Side-chain preferences of a minibinder against an HK97 gp10 family phage protein

The surface covered by the binder combined an exposed strand, the largely nonpolar helical faces beside it and an N-terminal helical segment, with charged and polar residues around the margins. It belonged to a phage protein of the HK97 gp10 family from Ruminococcus.

The target sequence was: MKSVEIDVSKLAKQVADDLKEYSEETAKIVDGCIDEVADQCVEKLKTTSPRRTGKYAESWKAETVYAKSGNKRVIVRNKKYYYLTHLLEYGHAKKGGKGRVKAFVHIKPVEEYAQKALPELIETRLKK

The starting design, an 88-residue minibinder with three helices and two strands, was: MSRRARLEARARRLYRRFLREQGDDMSFEQFVAAFLRLLASSLLTIERRPDPRFGDILEITVNRRPDPESPGGKELIQLARLLELPPQ

Folding the sequences together gives this model.
Amino acid sequence: MKSVEIDVSKLAKQVADDLKEYSEETAKIVDGCIDEVADQCVEKLKTTSPRRTGKYAESWKAETVYAKSGNKRVIVRNKKYYYLTHLLEYGHAKKGGKGRVKAFVHIKPVEEYAQKALPELIETRLKK
Amino acid sequence: MSRRARLEARARRLYRRFLREQGDDMSFEQFVAAFLRLLASSLLTIERRPDPRFGDILEITVNRRPDPESPGGKELIQLARLLELPPQ
């Protein structure tokens, strides 16, 4: 071997490229993990969301925007009541200047869950 | 011919470097699991995002290449420093 030194960032890139370009099984595993965690996010949003009639909480959906060649984008959104999500999460000023409706934080904890859960699930599934 | 074999060979090279730098505290299987977790984290973006048509959404994106600015990418850079290698 004539190599003097191995660059970890170059090696990590080579491994990442091999995983994404040459392994359909790996791509399928990651794809499935994304769908699974997105569905978990929908279910968690049903429990973290504010409820009056329950219609807002039950309107969360996961939608795949695209999935091709090792790239994938999934969004989780409130399909029927999308116009309420920001006002609820962050609060808003009441009409007529009569104070403020307090924030009801419900999306942030699900974001934090997903950020931990998805890499862990991928790691578990890639080990086999 | 085998993409799995090439991946394993590269993982073994990185593991041997890790052992030389850090000692014998981790099995190869544990090292591979930890490395794959870091790699997966560097490929992912998971974030809330405002959208003018859909309200606030939770977006999950997988990219083809590590993002050095992501938390997973930052951890890979820290690993490179531990192994006395330049960042990506």

Every structure, gain, loss and unchanged result described here was estimated by computation rather than measured. Each variant was made from the best design so far, and residues belong to the binder unless assigned to the target.

The first variant combined R3L, R4Y, V62A and G73F, and computed binding went up. In helix 1, L3 kept the arginine's contact with target Y22 and added target L126, while Y4 reached target L126 and K127 from a previously unengaged position. In helix 3, F73 met target A12 where glycine had made no lasting contact. On strand 2, A62 gave up packing against target I34 but retained the backbone hydrogen bond to target K72. Added nonpolar contact plausibly outweighed the losses, although no swap could be credited alone. All four were carried forward.

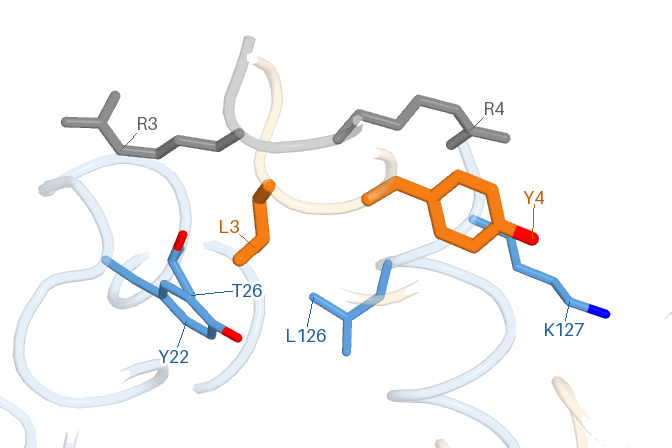
R3L and R4Y are shown near target Y22, L126 and K127, with old side chains gray, new ones orange and target residues blue. Only one of the repeated predictions is pictured each time, with dashes for its possible hydrogen bonds; a bond that most other predictions lack is treated as absent in the text.

A80D, in helix 3, was favored by the calculation and retained. Alanine had rested against target V8, whereas aspartate lay against target L11, and elsewhere R6 gained a salt bridge to target D18. Later models showed D80 hydrogen bonding to target S9 and the adjoining backbone, suggesting that a carboxylate suited the start of this target helix.

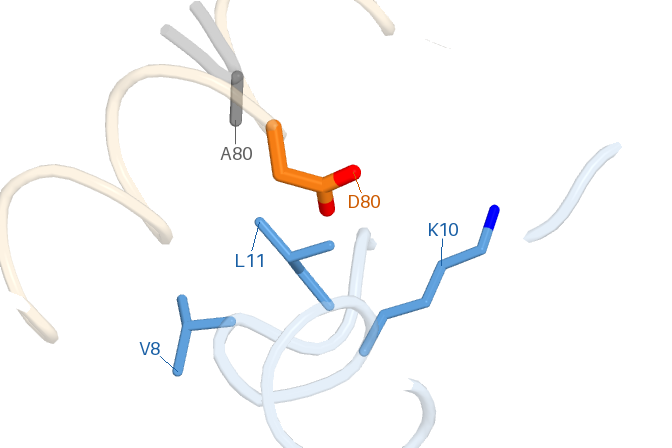
A80D is shown with target V8, K10 and L11.

With S2Y, D56E, R64K and F73Y together, the modelled interaction got weaker. On strand 2, E56 kept the contacts with target T85 and H86 and extended to target Y90 and I107, while Y73 still met target A12. However, loop residue K64 lacked the arginine's hydrogen bonds to target S23 and G70, despite a new one to target S69. Y2 found no stable partner, and the R6 salt bridge disappeared. These losses may have outweighed the gains, and the set was dropped.

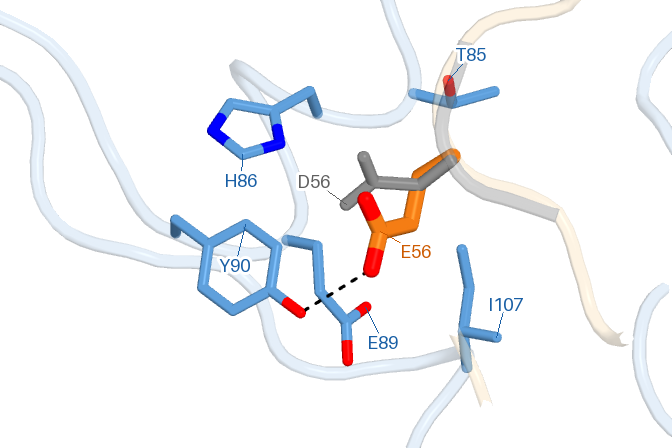
D56E is shown with target T85, H86, Y90 and I107.

The charge reversal R48E, on strand 1, raised computed binding and was kept. Arginine had formed salt bridges with target E89 and E111 but also sat near the positive target K108. Glutamate forfeited those bridges while preserving the hydrogen bonds to target Y90 and E111 and the packing against target I107. Relief of the repulsion may have mattered more than the lost ion pairs.

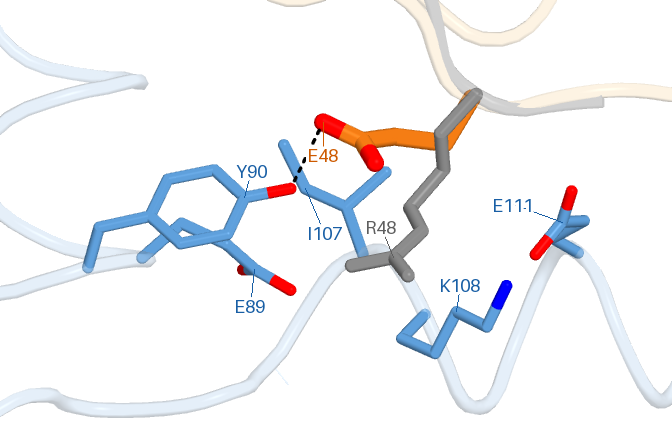
R48E is shown among target E89, Y90, K108 and E111.

K74Y, in helix 3, was strongly disfavored by the calculation and discarded. The lysine had made no persistent target contact, and the variant could not be placed reliably on the target, so the contacts offered no explanation.

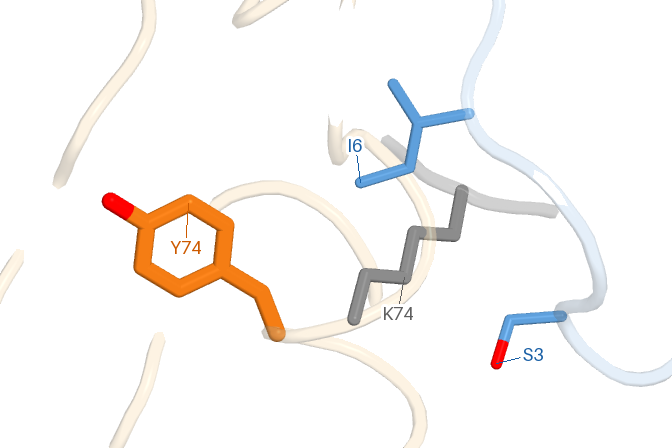
K74Y is overlaid on the earlier design's pose near target S3 and I6.

Computed binding fell sharply with Y15W, Q22R and I46V, and none was kept. Positions 15 and 22, in helix 1, had no consistent target partner before or after. On strand 1, V46 preserved the contacts with target A114 and Q115 but no longer reached target L118. That gap was a possible cause, though this variant alone could not exclude effects within helix 1.

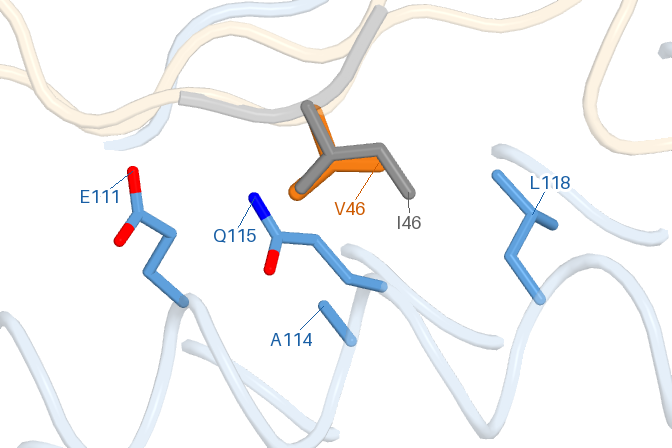
I46V is shown with target A114, Q115 and L118.

A33E, R53W and A62D together made the modelled interaction much weaker and were rejected. A33 in helix 2 and R53 in a loop had only grazed the target, whereas A62 had paired with the backbone of target K72. No dependable complex emerged. A charge at position 62, near the nonpolar target V30 and I34, could have disturbed strand pairing, but it was not tested separately.

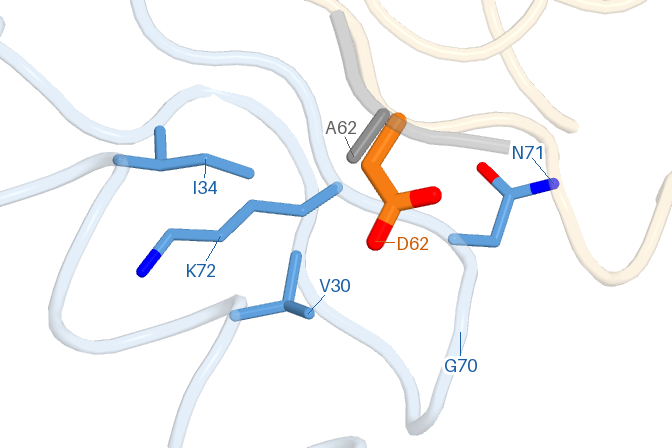
A62D is shown with target V30, I34 and K72.

The pair Y4E and D56G lowered computed binding steeply and was set aside. Y4 had lain against target L126 and K127, and D56 had hydrogen bonded to target T85 and H86. The variant's placement was uncertain. Losing the aromatic ring, or replacing a polar strand residue with flexible glycine, could each have contributed.

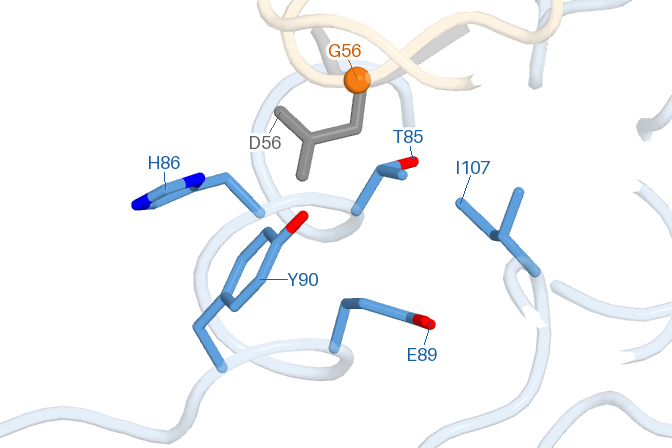
D56G is shown near target T85, H86 and Y90.

On its own, I46V was heavily disfavored by the calculation, so isoleucine stayed. Valine again kept the backbone hydrogen bond to target Q115 while losing target L118. The helix 1 swaps were therefore unnecessary for a large decline, and the extra carbon of isoleucine appeared important for filling this nonpolar site.

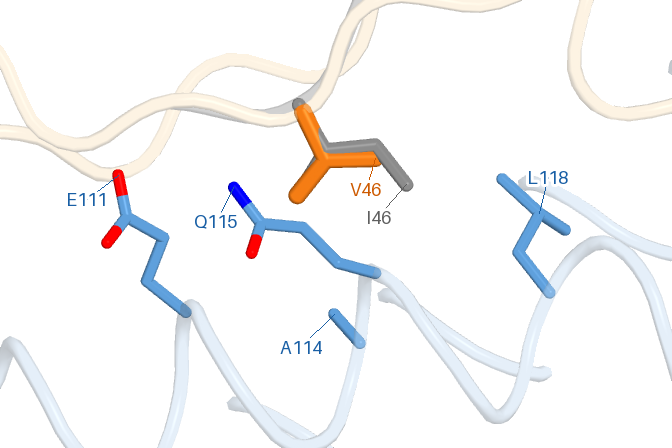
I46V is shown beside target E111, A114, Q115 and L118.

I77V, in helix 3, weakened the modelled interaction and was not adopted. Isoleucine had touched target S9, whereas valine held no regular contact, and D80 also lost its hydrogen bond to that serine. The shorter side chain may have supported this target loop less well in this design.

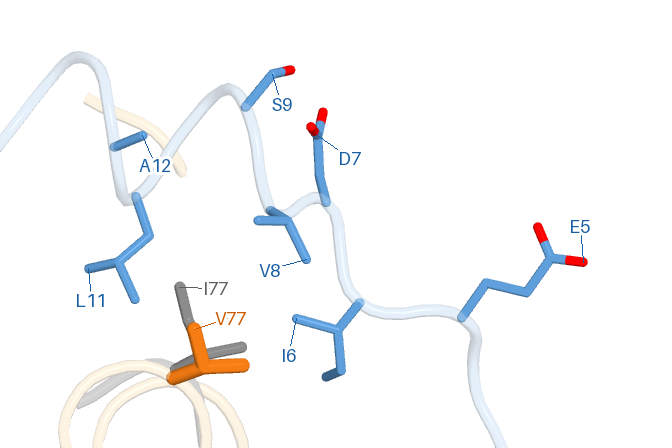
I77V is shown with target V8, S9 and L11.

When L39V, S41G and I77V were combined, computed binding went up, and all three were carried forward. In helix 2, V39 kept target V15 but lost target L19 in this model, and G41, like serine, only brushed target P119. V77 lightly touched target V8 and S9. Elsewhere, L3, L7 and L44 gained contacts with target L19, D18 and I122, respectively. Since I77V alone had been disfavored, the helix 2 swaps probably offset or altered its effect, perhaps through repacking.

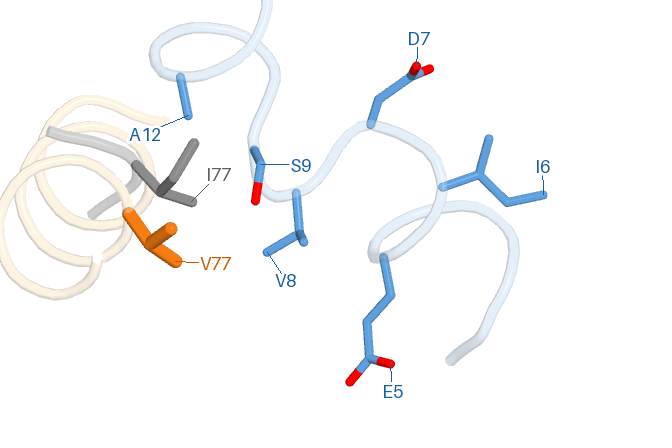
I77V is shown near target I6, V8, S9 and A12.

The calculation strongly disfavored the set L7M, L14F, R37L and F73Y, which was abandoned. L7, L14 and F73 had contacted target D18, L11 and A12, respectively, and R37 in helix 2 had formed a salt bridge with target E123. Removing that bridge or crowding target L11 might have been responsible, but without a trustworthy pose neither idea could be checked.

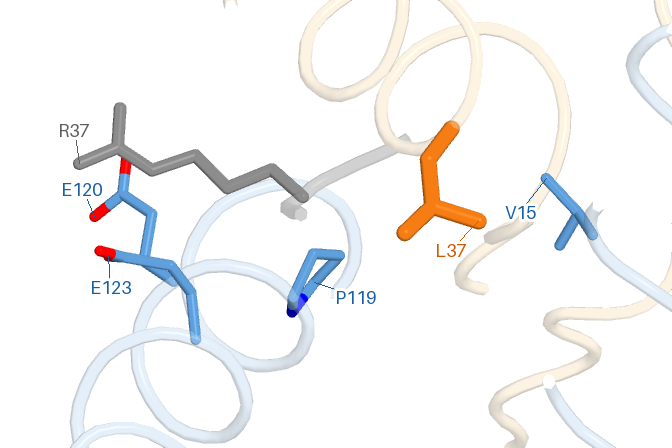
R37L is overlaid on the earlier design's pose beside target P119, E120 and E123.

The loop swaps D24E and N63S strengthened the modelled interaction and entered the best design so far. Position 24 remained without a settled contact, and position 63 still only skimmed target G70 and N71. Farther away, L3 gained a backbone hydrogen bond to target E25 and packing against target T26, while some other contacts lapsed. Any benefit thus seemed indirect.

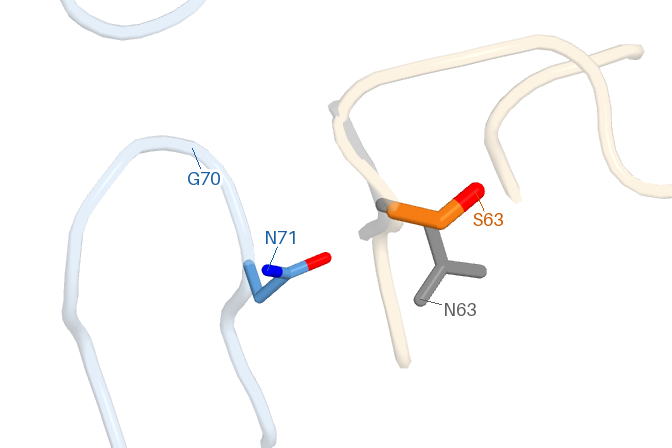
N63S is shown with target G70 and N71.

P87A, near the C terminus, left computed binding essentially unchanged and was not taken up. Proline had made only glancing contact with target K10, and alanine made none that persisted, consistent with a peripheral position.

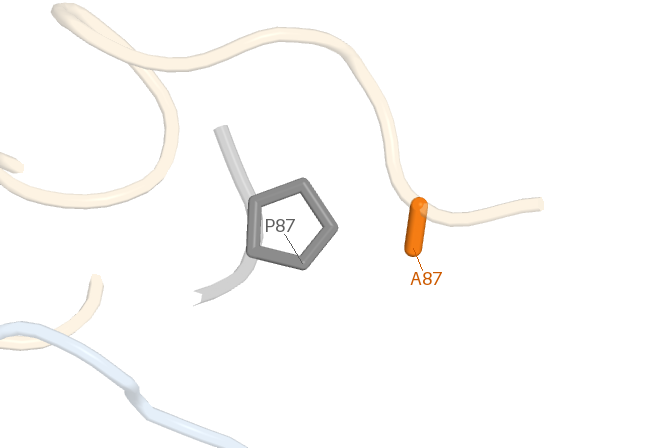
P87A is shown with the old binder overlaid on the new pose and no target residue close enough to draw.

Computed binding went down with the loop swap P66I, so proline remained. Both residues lay against target A16 and L19, but nearby R64 exchanged a backbone hydrogen bond to target N71 for one to target G70. Proline may have helped by restraining the loop, which another nonpolar side chain would not do.

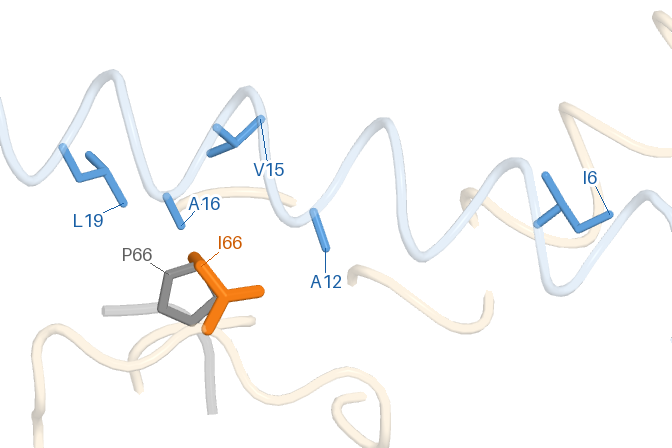
P66I is shown with target V15, A16 and L19.

L76I, in helix 3, produced a much weaker modelled interaction and was rejected. Isoleucine kept the leucine's contact with target L11 and added target A12, yet L3 lost its contacts with target E25, T26 and L126. Branching closer to the backbone, which helices generally tolerate less well, may have altered the wider fit.

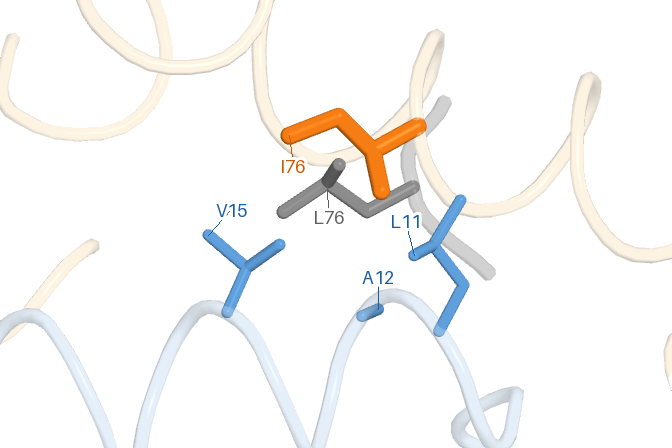
L76I is shown with target L11, A12 and V15.

Combining L3E, A33I and F54W sent computed binding far down, and the swaps were dropped. L3 had nestled among target L19, Y22, T26 and L126, F54 on strand 2 had covered target I75 and R77, and A33 had been marginal. The variant had no well-defined binding geometry. A carboxylate in the leucine's largely nonpolar site was a plausible cause, although the other swaps could also have contributed.

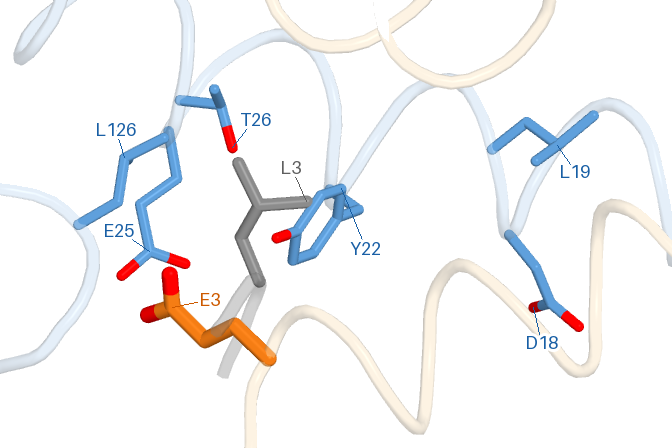
L3E is shown among target L19, Y22, T26 and L126.

L43Y, at the end of helix 2, was disfavored by a wide margin in the calculation and discarded. Leucine had packed against target L19, whereas tyrosine found no lasting partner. The binder shifted, and L3 and R6 lost contacts with target Y22 and D18, respectively, suggesting that the larger ring did not fit.

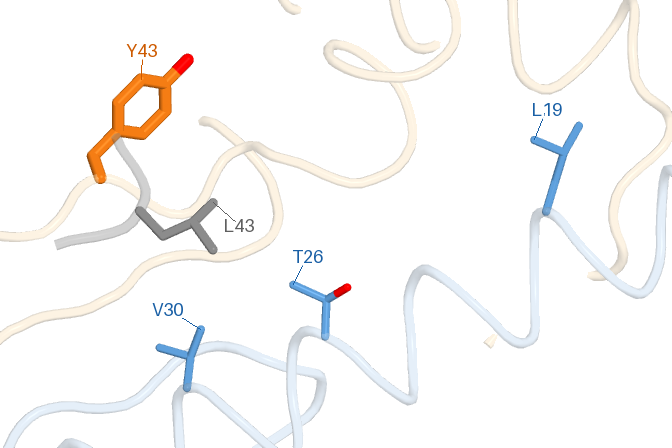
L43Y is shown with target L19, T26 and V30.

The modelled interaction became far weaker with the loop swap P68D, which was not kept. Proline had touched target E5, and aspartate lost that contact. Repulsion between the acids or greater loop flexibility could account for the decline.

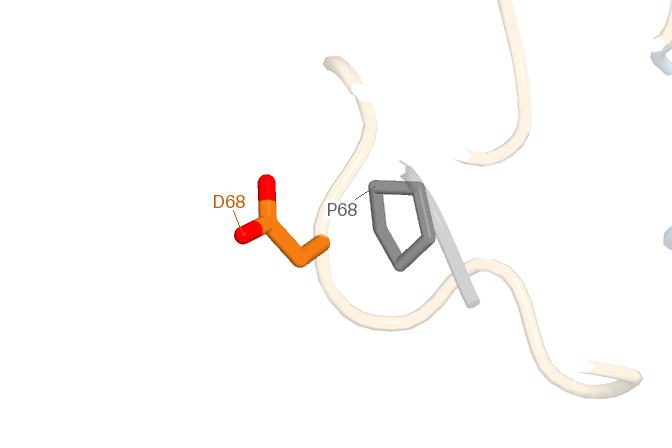
P68D is shown with the old binder overlaid on the new pose and no target residue within drawing range.

The overall best design carried R3L, R4Y, D24E, L39V, S41G, R48E, V62A, N63S, G73F, I77V and A80D. The calculation greatly favored it over the starting design, and its interface was predicted with confidence.

Its sequence was: MSLYARLEARARRLYRRFLREQGEDMSFEQFVAAFLRLVAGSLLTIEERPDPRFGDILEITASRRPDPESPGFKELVQLDRLLELPPQ

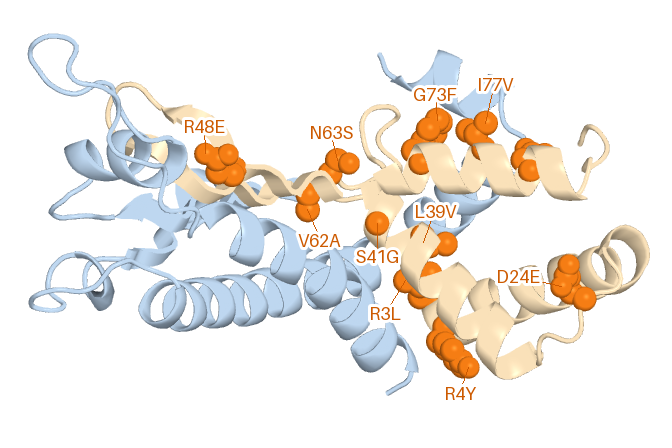
The whole final complex is shown with the target pale blue, the binder pale orange and side chains that differ from the start as orange spheres.

For this target, the predictions favored a binder that paired strand 2 with the target strand through the backbones of L58, I60 and A62, and surrounded that pairing with closely fitted nonpolar side chains. Single swaps supported isoleucine at 46 against target L118, leucine at 43 against target L19, leucine at 76 against target L11, and prolines at 66 and 68. Grouped swaps pointed less directly to leucine at 3, aromatic rings at 4 and 73, and a small uncharged residue at 62. At the polar margins, the predictions preferred glutamate at 48 near target Y90 and K108 and aspartate at 80 near target S9, while R37 and D56 retained their partners, target E123 and H86. They disfavored shortening residue 46, placing tyrosine at 43 or 74, changing the branching at 76 and replacing the prolines at 66 and 68, and, more tentatively, introducing acids at 3, 4 or 62.